Target, a putative tRNA (cytidine(34)-2'-O)-methyltransferase from Planctomycetia: MDNEKSSDTSEPDVPSDSLADAAPCLQVDEPPVHVVLYQPEIPQNTGNIGRTCVAVGAKLWLVRPLGFKIDEHSVRRAGVDYWHMLNLQLVDSIDEVQQALPQRKFWYFSRFARRSLWEAPIDLGDAIVFGRESAGLPEEILDLDSPQAIRIPTTEQVRSLNLSNTAAIAVYEVLRQHGLLS

Starting design, a 70-residue minibinder: QEYLSEEELVKAYFQFLDLLEEMFRQKGLEGYEFDPEEMDEAFSIFLELLGDYSKDEIIDIIYEYFFILR

The predicted pose of the binder on its target:
Amino acid sequence: MDNEKSSDTSEPDVPSDSLADAAPCLQVDEPPVHVVLYQPEIPQNTGNIGRTCVAVGAKLWLVRPLGFKIDEHSVRRAGVDYWHMLNLQLVDSIDEVQQALPQRKFWYFSRFARRSLWEAPIDLGDAIVFGRESAGLPEEILDLDSPQAIRIPTTEQVRSLNLSNTAAIAVYEVLRQHGLLS
Amino acid sequence: QEYLSEEELVKAYFQFLDLLEEMFRQKGLEGYEFDPEEMDEAFSIFLELLGDYSKDEIIDIIYEYFFILR
Repeated sequence: MDNEKSSDTSEPDVPSDSLADAAPCLQVDEPPVHVVLYQPEIPQNTGNIGRTCVAVGAKLWLVRPLGFKIDEHSVRRAGVDYWHMLNLQLVDSIDEVQQALPQRKFWYFSRFARRSLWEAPIDLGDAIVFGRESAGLPEEILDLDSPQAIRIPTTEQVRSLNLSNTAAIAVYEVLRQHGLLS
Repeated sequence: QEYLSEEELVKAYFQFLDLLEEMFRQKGLEGYEFDPEEMDEAFSIFLELLGDYSKDEIIDIIYEYFFILR
């Protein structure tokens, strides 16, 4: 298996490349970030965030309940092609994610937070937590005075960005902070 | 016959959303939205056909069911 210790242009790898390295791709061994959606309500947003996670190798965690019904289907073997690439896990609480990531920092998104995303030193492998589309994170989870509460600034004309756009910006900011976008 | 895990069902649901978006575009129904009962029924049909039929065949079957036969 070719790993990243080879010369930078030869990544013939795994799948191996011949002379056809037309453009560099992100090289991801472990999730560069964990994306946690607390009780997501709008499945189109969740799916779009899933696409972002596939694109960068992030892991997506969904805290139940979900805003779409999946639990009553008796199901055949799936032929799910693209979505098999999604690293996905469902949990019953954010505490379960913390137990799975015991040495990682958790960053909590809120449009009311004082610290902007650009000021937050997010380590690789940290988690970013997003709340419900209609109500955000509950006060039991979100401490707005914490330095780990973060926001994406907007103009005064809008209440907030769509959740999937917010998540995509946050994920790519982590990559930018760590030099993974070049 | 194997059962899908909950994670696999969520992934199938995302694939279903992609398929519906494509169906609405192909059939000139951009912006159309199924109500929740239609979504559940359409997802059940999708799951029955997944793995046995191509994307375009599933699109045609779901389209016929909701817009031609009803």

The site combined a target helix carrying P43, T46, G47 and R51 with a hydrophobic surface formed by F68, I70, W83, L86 and L88. The binder's first helix lay across both, using V10, Y13, F14 and L17 for packing and D18 for a salt bridge. Its second helix and the following loop met the target between H73 and G79. All structures and binding outcomes here were computer predictions, not measurements.

The first design, F14M/L47M/L50W, decreased the binder's predicted affinity. Binder F14 had sat against target T46, G47, W83 and L86, L47 against target H73 and V75, and L50 against target G79. The variant had no reliable pose, so the loss could not be traced to one replacement.

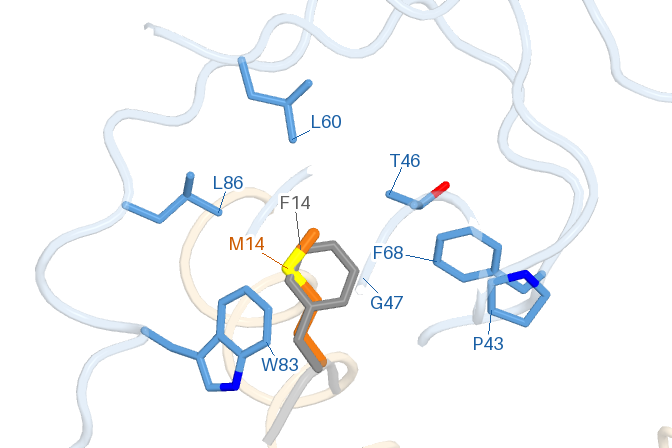
F14M among target T46, G47, F68, W83 and L86, with the old side chain gray, the new one orange and target residues blue. Each close-up shows one of several predicted models, with close polar atoms joined by dashes; the text goes by what most predictions agree on, which may be fewer bonds.

According to the prediction, D18I made the binder worse at holding the target. Binder D18 had formed a salt bridge with target R51 and a hydrogen bond with target W83. Isoleucine can make neither, which probably explains why no dependable pose emerged.

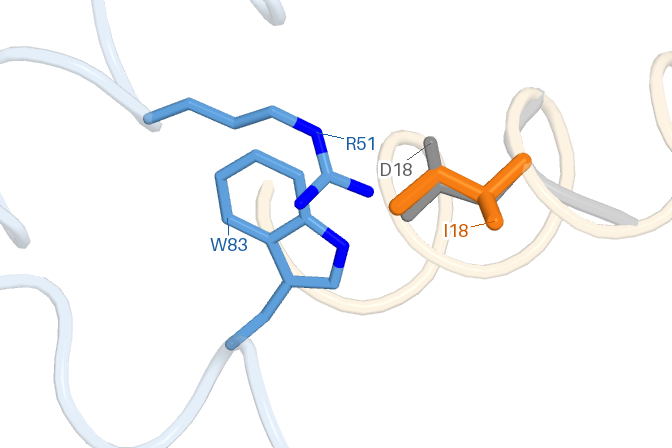
D18I laid onto the earlier pose, beside target R51 and W83.

Binding-wise, the K11R/A12P/F14I variant was predicted to be severely impaired. Binder K11 had lain along target W83, L86 and L88 and hydrogen-bonded to the L86 backbone, while A12 only grazed target V80. The placement became uncertain. Proline may have disrupted the first helix, but the F14 ring was lost at the same time.

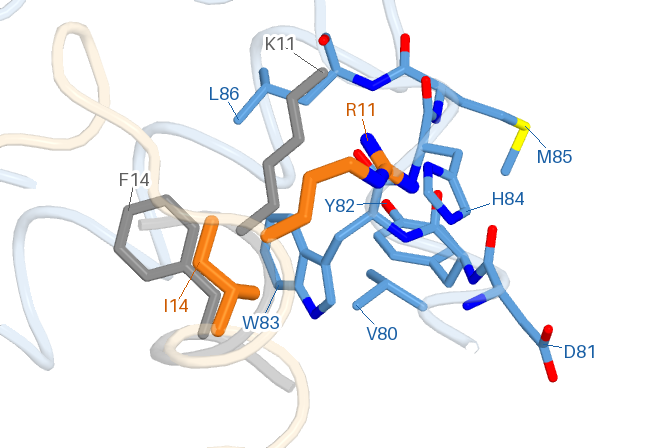
F14I and K11R laid onto the earlier pose, near target Y82, W83 and L86.

With F14T applied alone, computed binding went down sharply and the pose was unresolved. Threonine is small, polar and branched close to the backbone, so it probably could not cover the surface that phenylalanine had occupied between target G47 and W83.

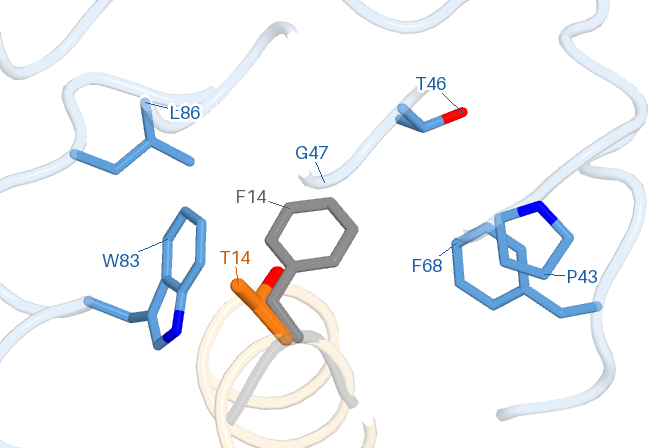
F14T laid onto the earlier pose, among target T46, G47, W83 and L86.

F24Y/D35N/M39F/S44D seemed to hurt badly in the prediction. Binder S44, in the second helix, had only brushed target H73, and the other three had no consistent target contact. The contacts therefore did not explain the loss, and the variant gave no trustworthy pose.

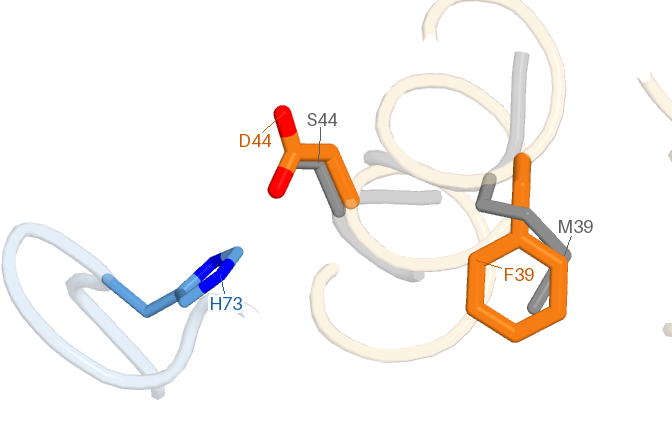
S44D and M39F, shown with target H73.

Against the best design so far, still the original, E7M/F14L/F43L was predicted to be a much poorer binder, with no settled pose. Binder E7 had rested on target L88 and Q89 and hydrogen-bonded to the L90 backbone, and F43 had leaned on target H73. The replacements were all hydrophobic, but removed a polar group and two aromatic rings together.

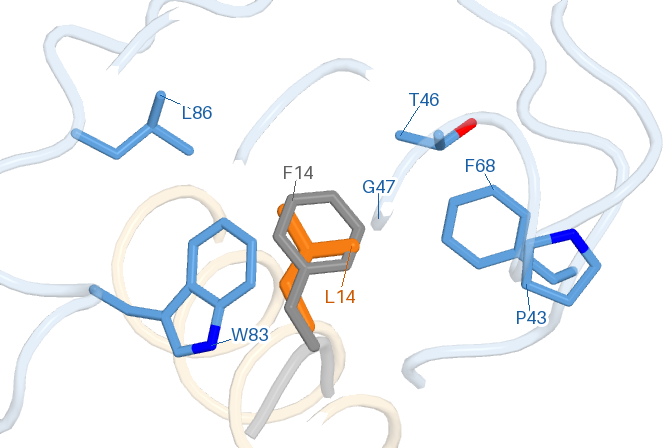
F14L among target T46, G47, F68, W83 and L86.

K11V/F14Y/D18E/F43D greatly decreased predicted affinity, again leaving the pose in doubt. It shortened binder residue 11, added a hydroxyl to the ring at 14, lengthened the acid that had paired with target R51, and put a charge where F43 had met target H73. Any of these could have mattered.

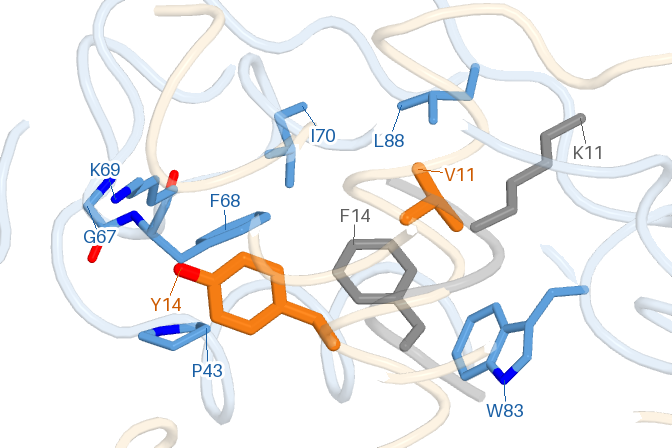
F14Y and K11V laid onto the earlier pose, near target F68, I70, W83 and L88.

The prediction had Y13D/F43R/E48T holding the target less well, without a convincing pose. Binder Y13 had nestled against target P43, F68 and I70, a nonpolar patch unlikely to suit aspartate. However, F43 also lost its ring, and E48, which had no regular contact, changed too.

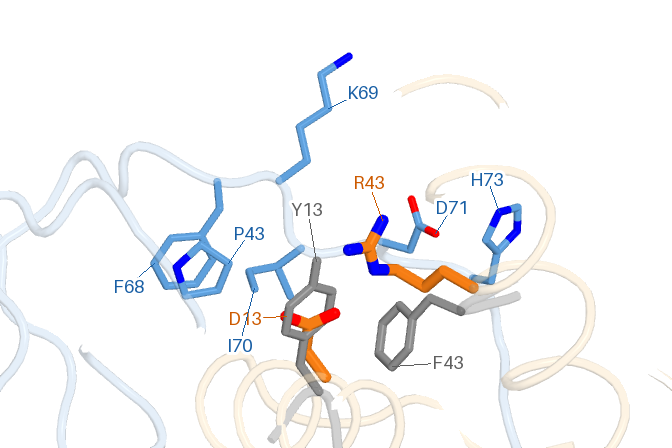
Y13D and F43R near target P43, F68, I70 and H73.

For F14V, modelled binding was heavily impaired and no firm pose was found. Valine has roughly threonine's shape without the hydroxyl. Since both fared badly as single replacements, the likely problem at binder position 14 was insufficient reach or unsuitable shape, more than polarity alone.

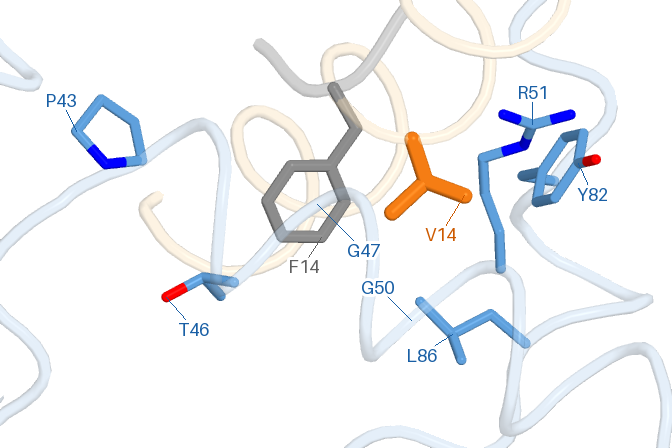
F14V with target P43, T46, G47, G50 and L86.

When E2Q/F14R/D40F/L50F was applied, predicted binding fell steeply and the placement was unreliable. Binder E2 and D40 had formed salt bridges with target R77 and K69, respectively, and both acids were removed. Arginine also brought a charge to the largely nonpolar spot held by F14, so there were several plausible causes.

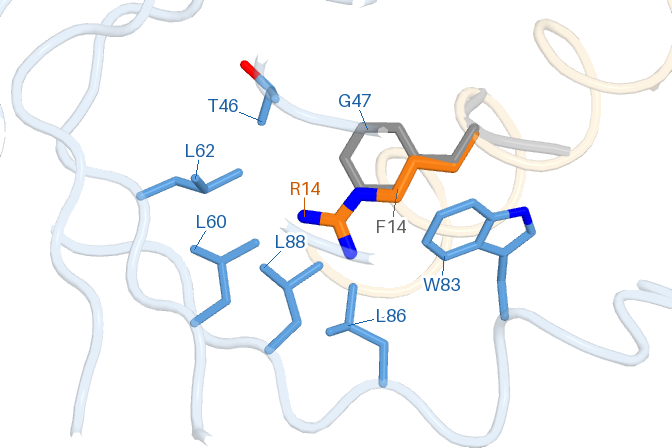
F14R laid onto the earlier pose, among target T46, G47, L60, W83 and L86.

F14M/L47A/L50K seemed to help in the prediction, and it became the best design so far. Binder M14 touched target T46, F68 and W83, giving up G47 and L86. A47 kept the contact with target V75 but lost H73. Where L50 had rested on target G79, K50 lay against V75 and hydrogen-bonded to the backbone of R76 and A78, as a lysine amine can do with exposed carbonyls. The first design had also carried F14M, so the difference between the two lay at binder positions 47 and 50.

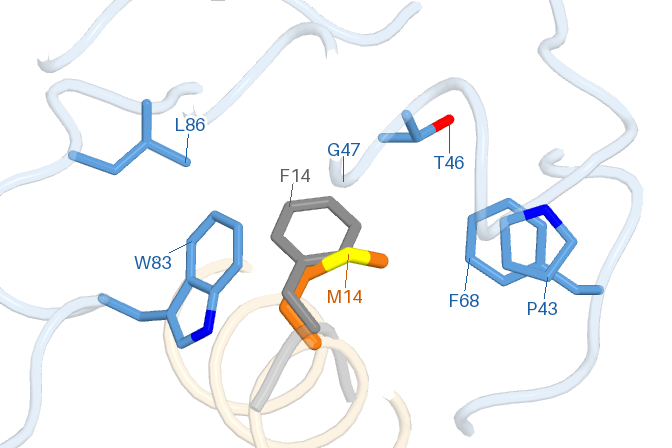
F14M among target P43, T46, G47, F68, W83 and L86.

Against that new best, M14F/Y32F/A47L/G51E was predicted to be a far poorer binder. Binder F14 regained target G47 and L86, L47 still touched target V75, F32 stayed clear of the target, and E51 skimmed target R76 through A78. Binder K50 lost both backbone hydrogen bonds, suggesting that the larger side chains nearby had disturbed it.

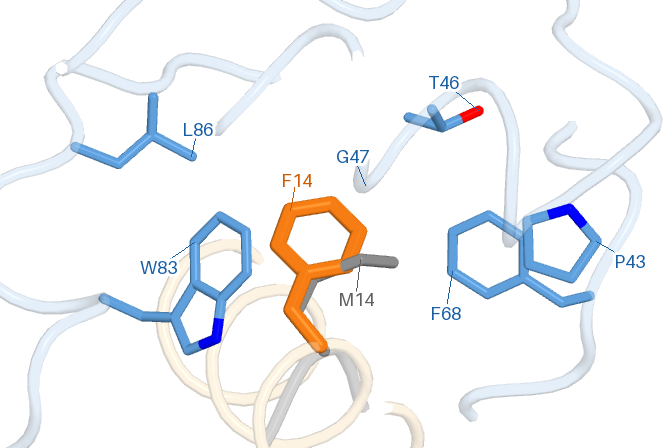
M14F with target T46, G47, F68, W83 and L86.

M14F on its own increased predicted affinity and was carried forward. The ring gave up target F68 but recovered G47 and L86, keeping T46 and W83. The gain came even though binder V10 lost target L62 and K50 lost its hydrogen bond to target R76. Methionine was evidently tolerated, but a flat ring probably fitted better over the target's glycine. This design differed from the original only by L47A/L50K, so that pair accounted for the progress so far.

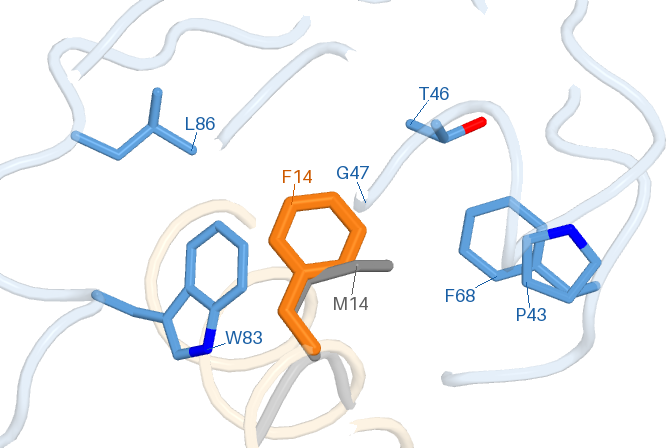
M14F among target P43, T46, G47, W83 and L86.

According to the prediction, E2K/Y3E/P36L/D40N made the binder better at holding the target, and all four were kept. Binder L36 reached target P43, whereas the proline had made no lasting contact. K2 formed a hydrogen bond to target R76 through its own backbone, while E3 and N40 gave up packing against target S74 and K69, respectively. The pose shifted: binder L4 moved from target V75 and R77 to E72 and V80, and E8 hydrogen-bonded to target Y82. The added nonpolar contact may have helped, but no replacement was tested alone.

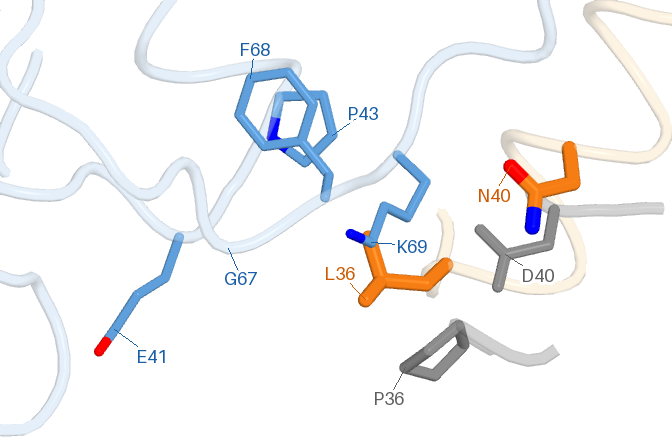
P36L and D40N near target E41, P43, F68 and K69.

Predicted binding for S44E/A47L/E48D was badly impaired. Binder A47 had tucked against target S74, R77 and A78, but L47 met H73 instead. Binder D48 hydrogen-bonded to that histidine and E44 brushed it. The binder had moved, and these new contacts apparently did not make up for those lost.

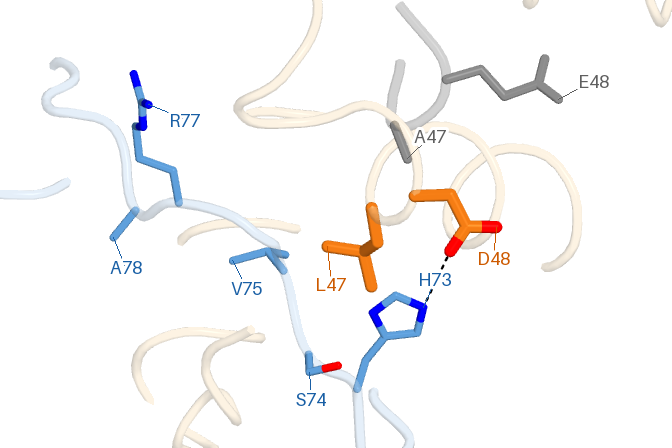
A47L and E48D beside target H73, S74, V75, R77 and A78.

With only A47L applied, computed binding dropped sharply and no reliable pose remained. Leucine had been accommodated in the starting design, but in the current arrangement the binder's second helix probably lay too close to target S74, R77 and A78 to fit it.

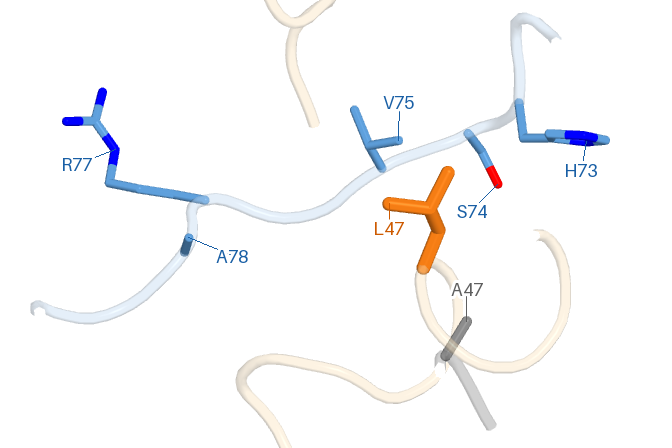
A47L with target H73, S74, V75, R77 and A78.

K50L seemed to hurt predicted binding greatly. In the best design so far, binder K50 lay against target A78, hydrogen-bonded to its backbone and formed a salt bridge with target D81. Leucine made only glancing contact with target A78 and G79, and the pose shifted. The lysine's charged tip had probably anchored this end of the interface.

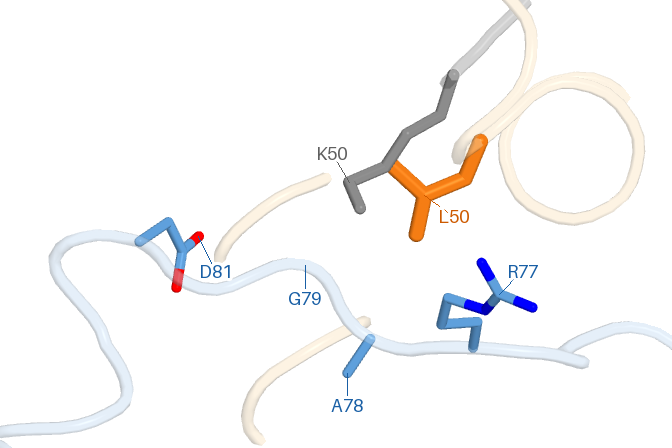
K50L near target R77, A78, G79 and D81.

The overall best carried E2K/Y3E/P36L/D40N/L47A/L50K. It had a confidently modelled interface and was predicted to bind far better than the starting design.

Final sequence: QKELSEEELVKAYFQFLDLLEEMFRQKGLEGYEFDLEEMNEAFSIFAELKGDYSKDEIIDIIYEYFFILR

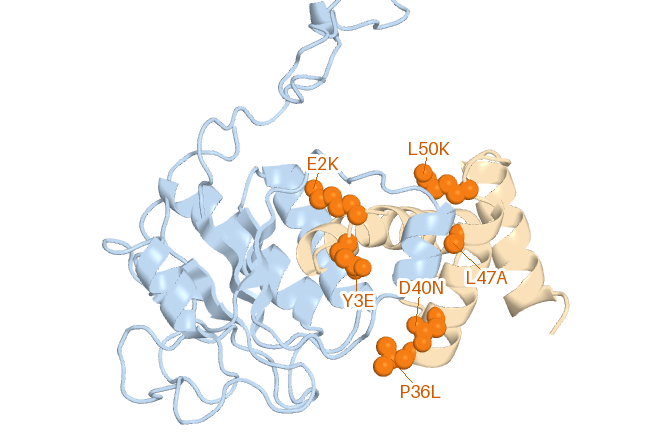
The whole final complex, with the target pale blue, the binder pale orange and side chains that differ from the start as orange spheres.

For this target, the predictions favored a first helix with a nonpolar face centered on binder F14, whose ring covered target T46, G47, G50, W83 and L86. Methionine was second best there, and valine and threonine were very costly. Binder L9, V10, Y13 and L17 extended that face over target P43, F68, I70 and L88, although none was tested singly. At its edge, the predictions preferred aspartate to isoleucine at binder position 18, opposite target R51.

On the other side, they favored a small alanine at binder position 47, close against target S74, R77 and A78, and a lysine at 50 that could reach the target's A78 backbone and D81. Binder L36 on target P43 belonged to a favorable group, with its own share unknown. The changes they argued against most clearly were small branched residues at binder position 14, leucine at 47 in the final arrangement, and hydrophobic replacements for the charged side chains at 18 and 50.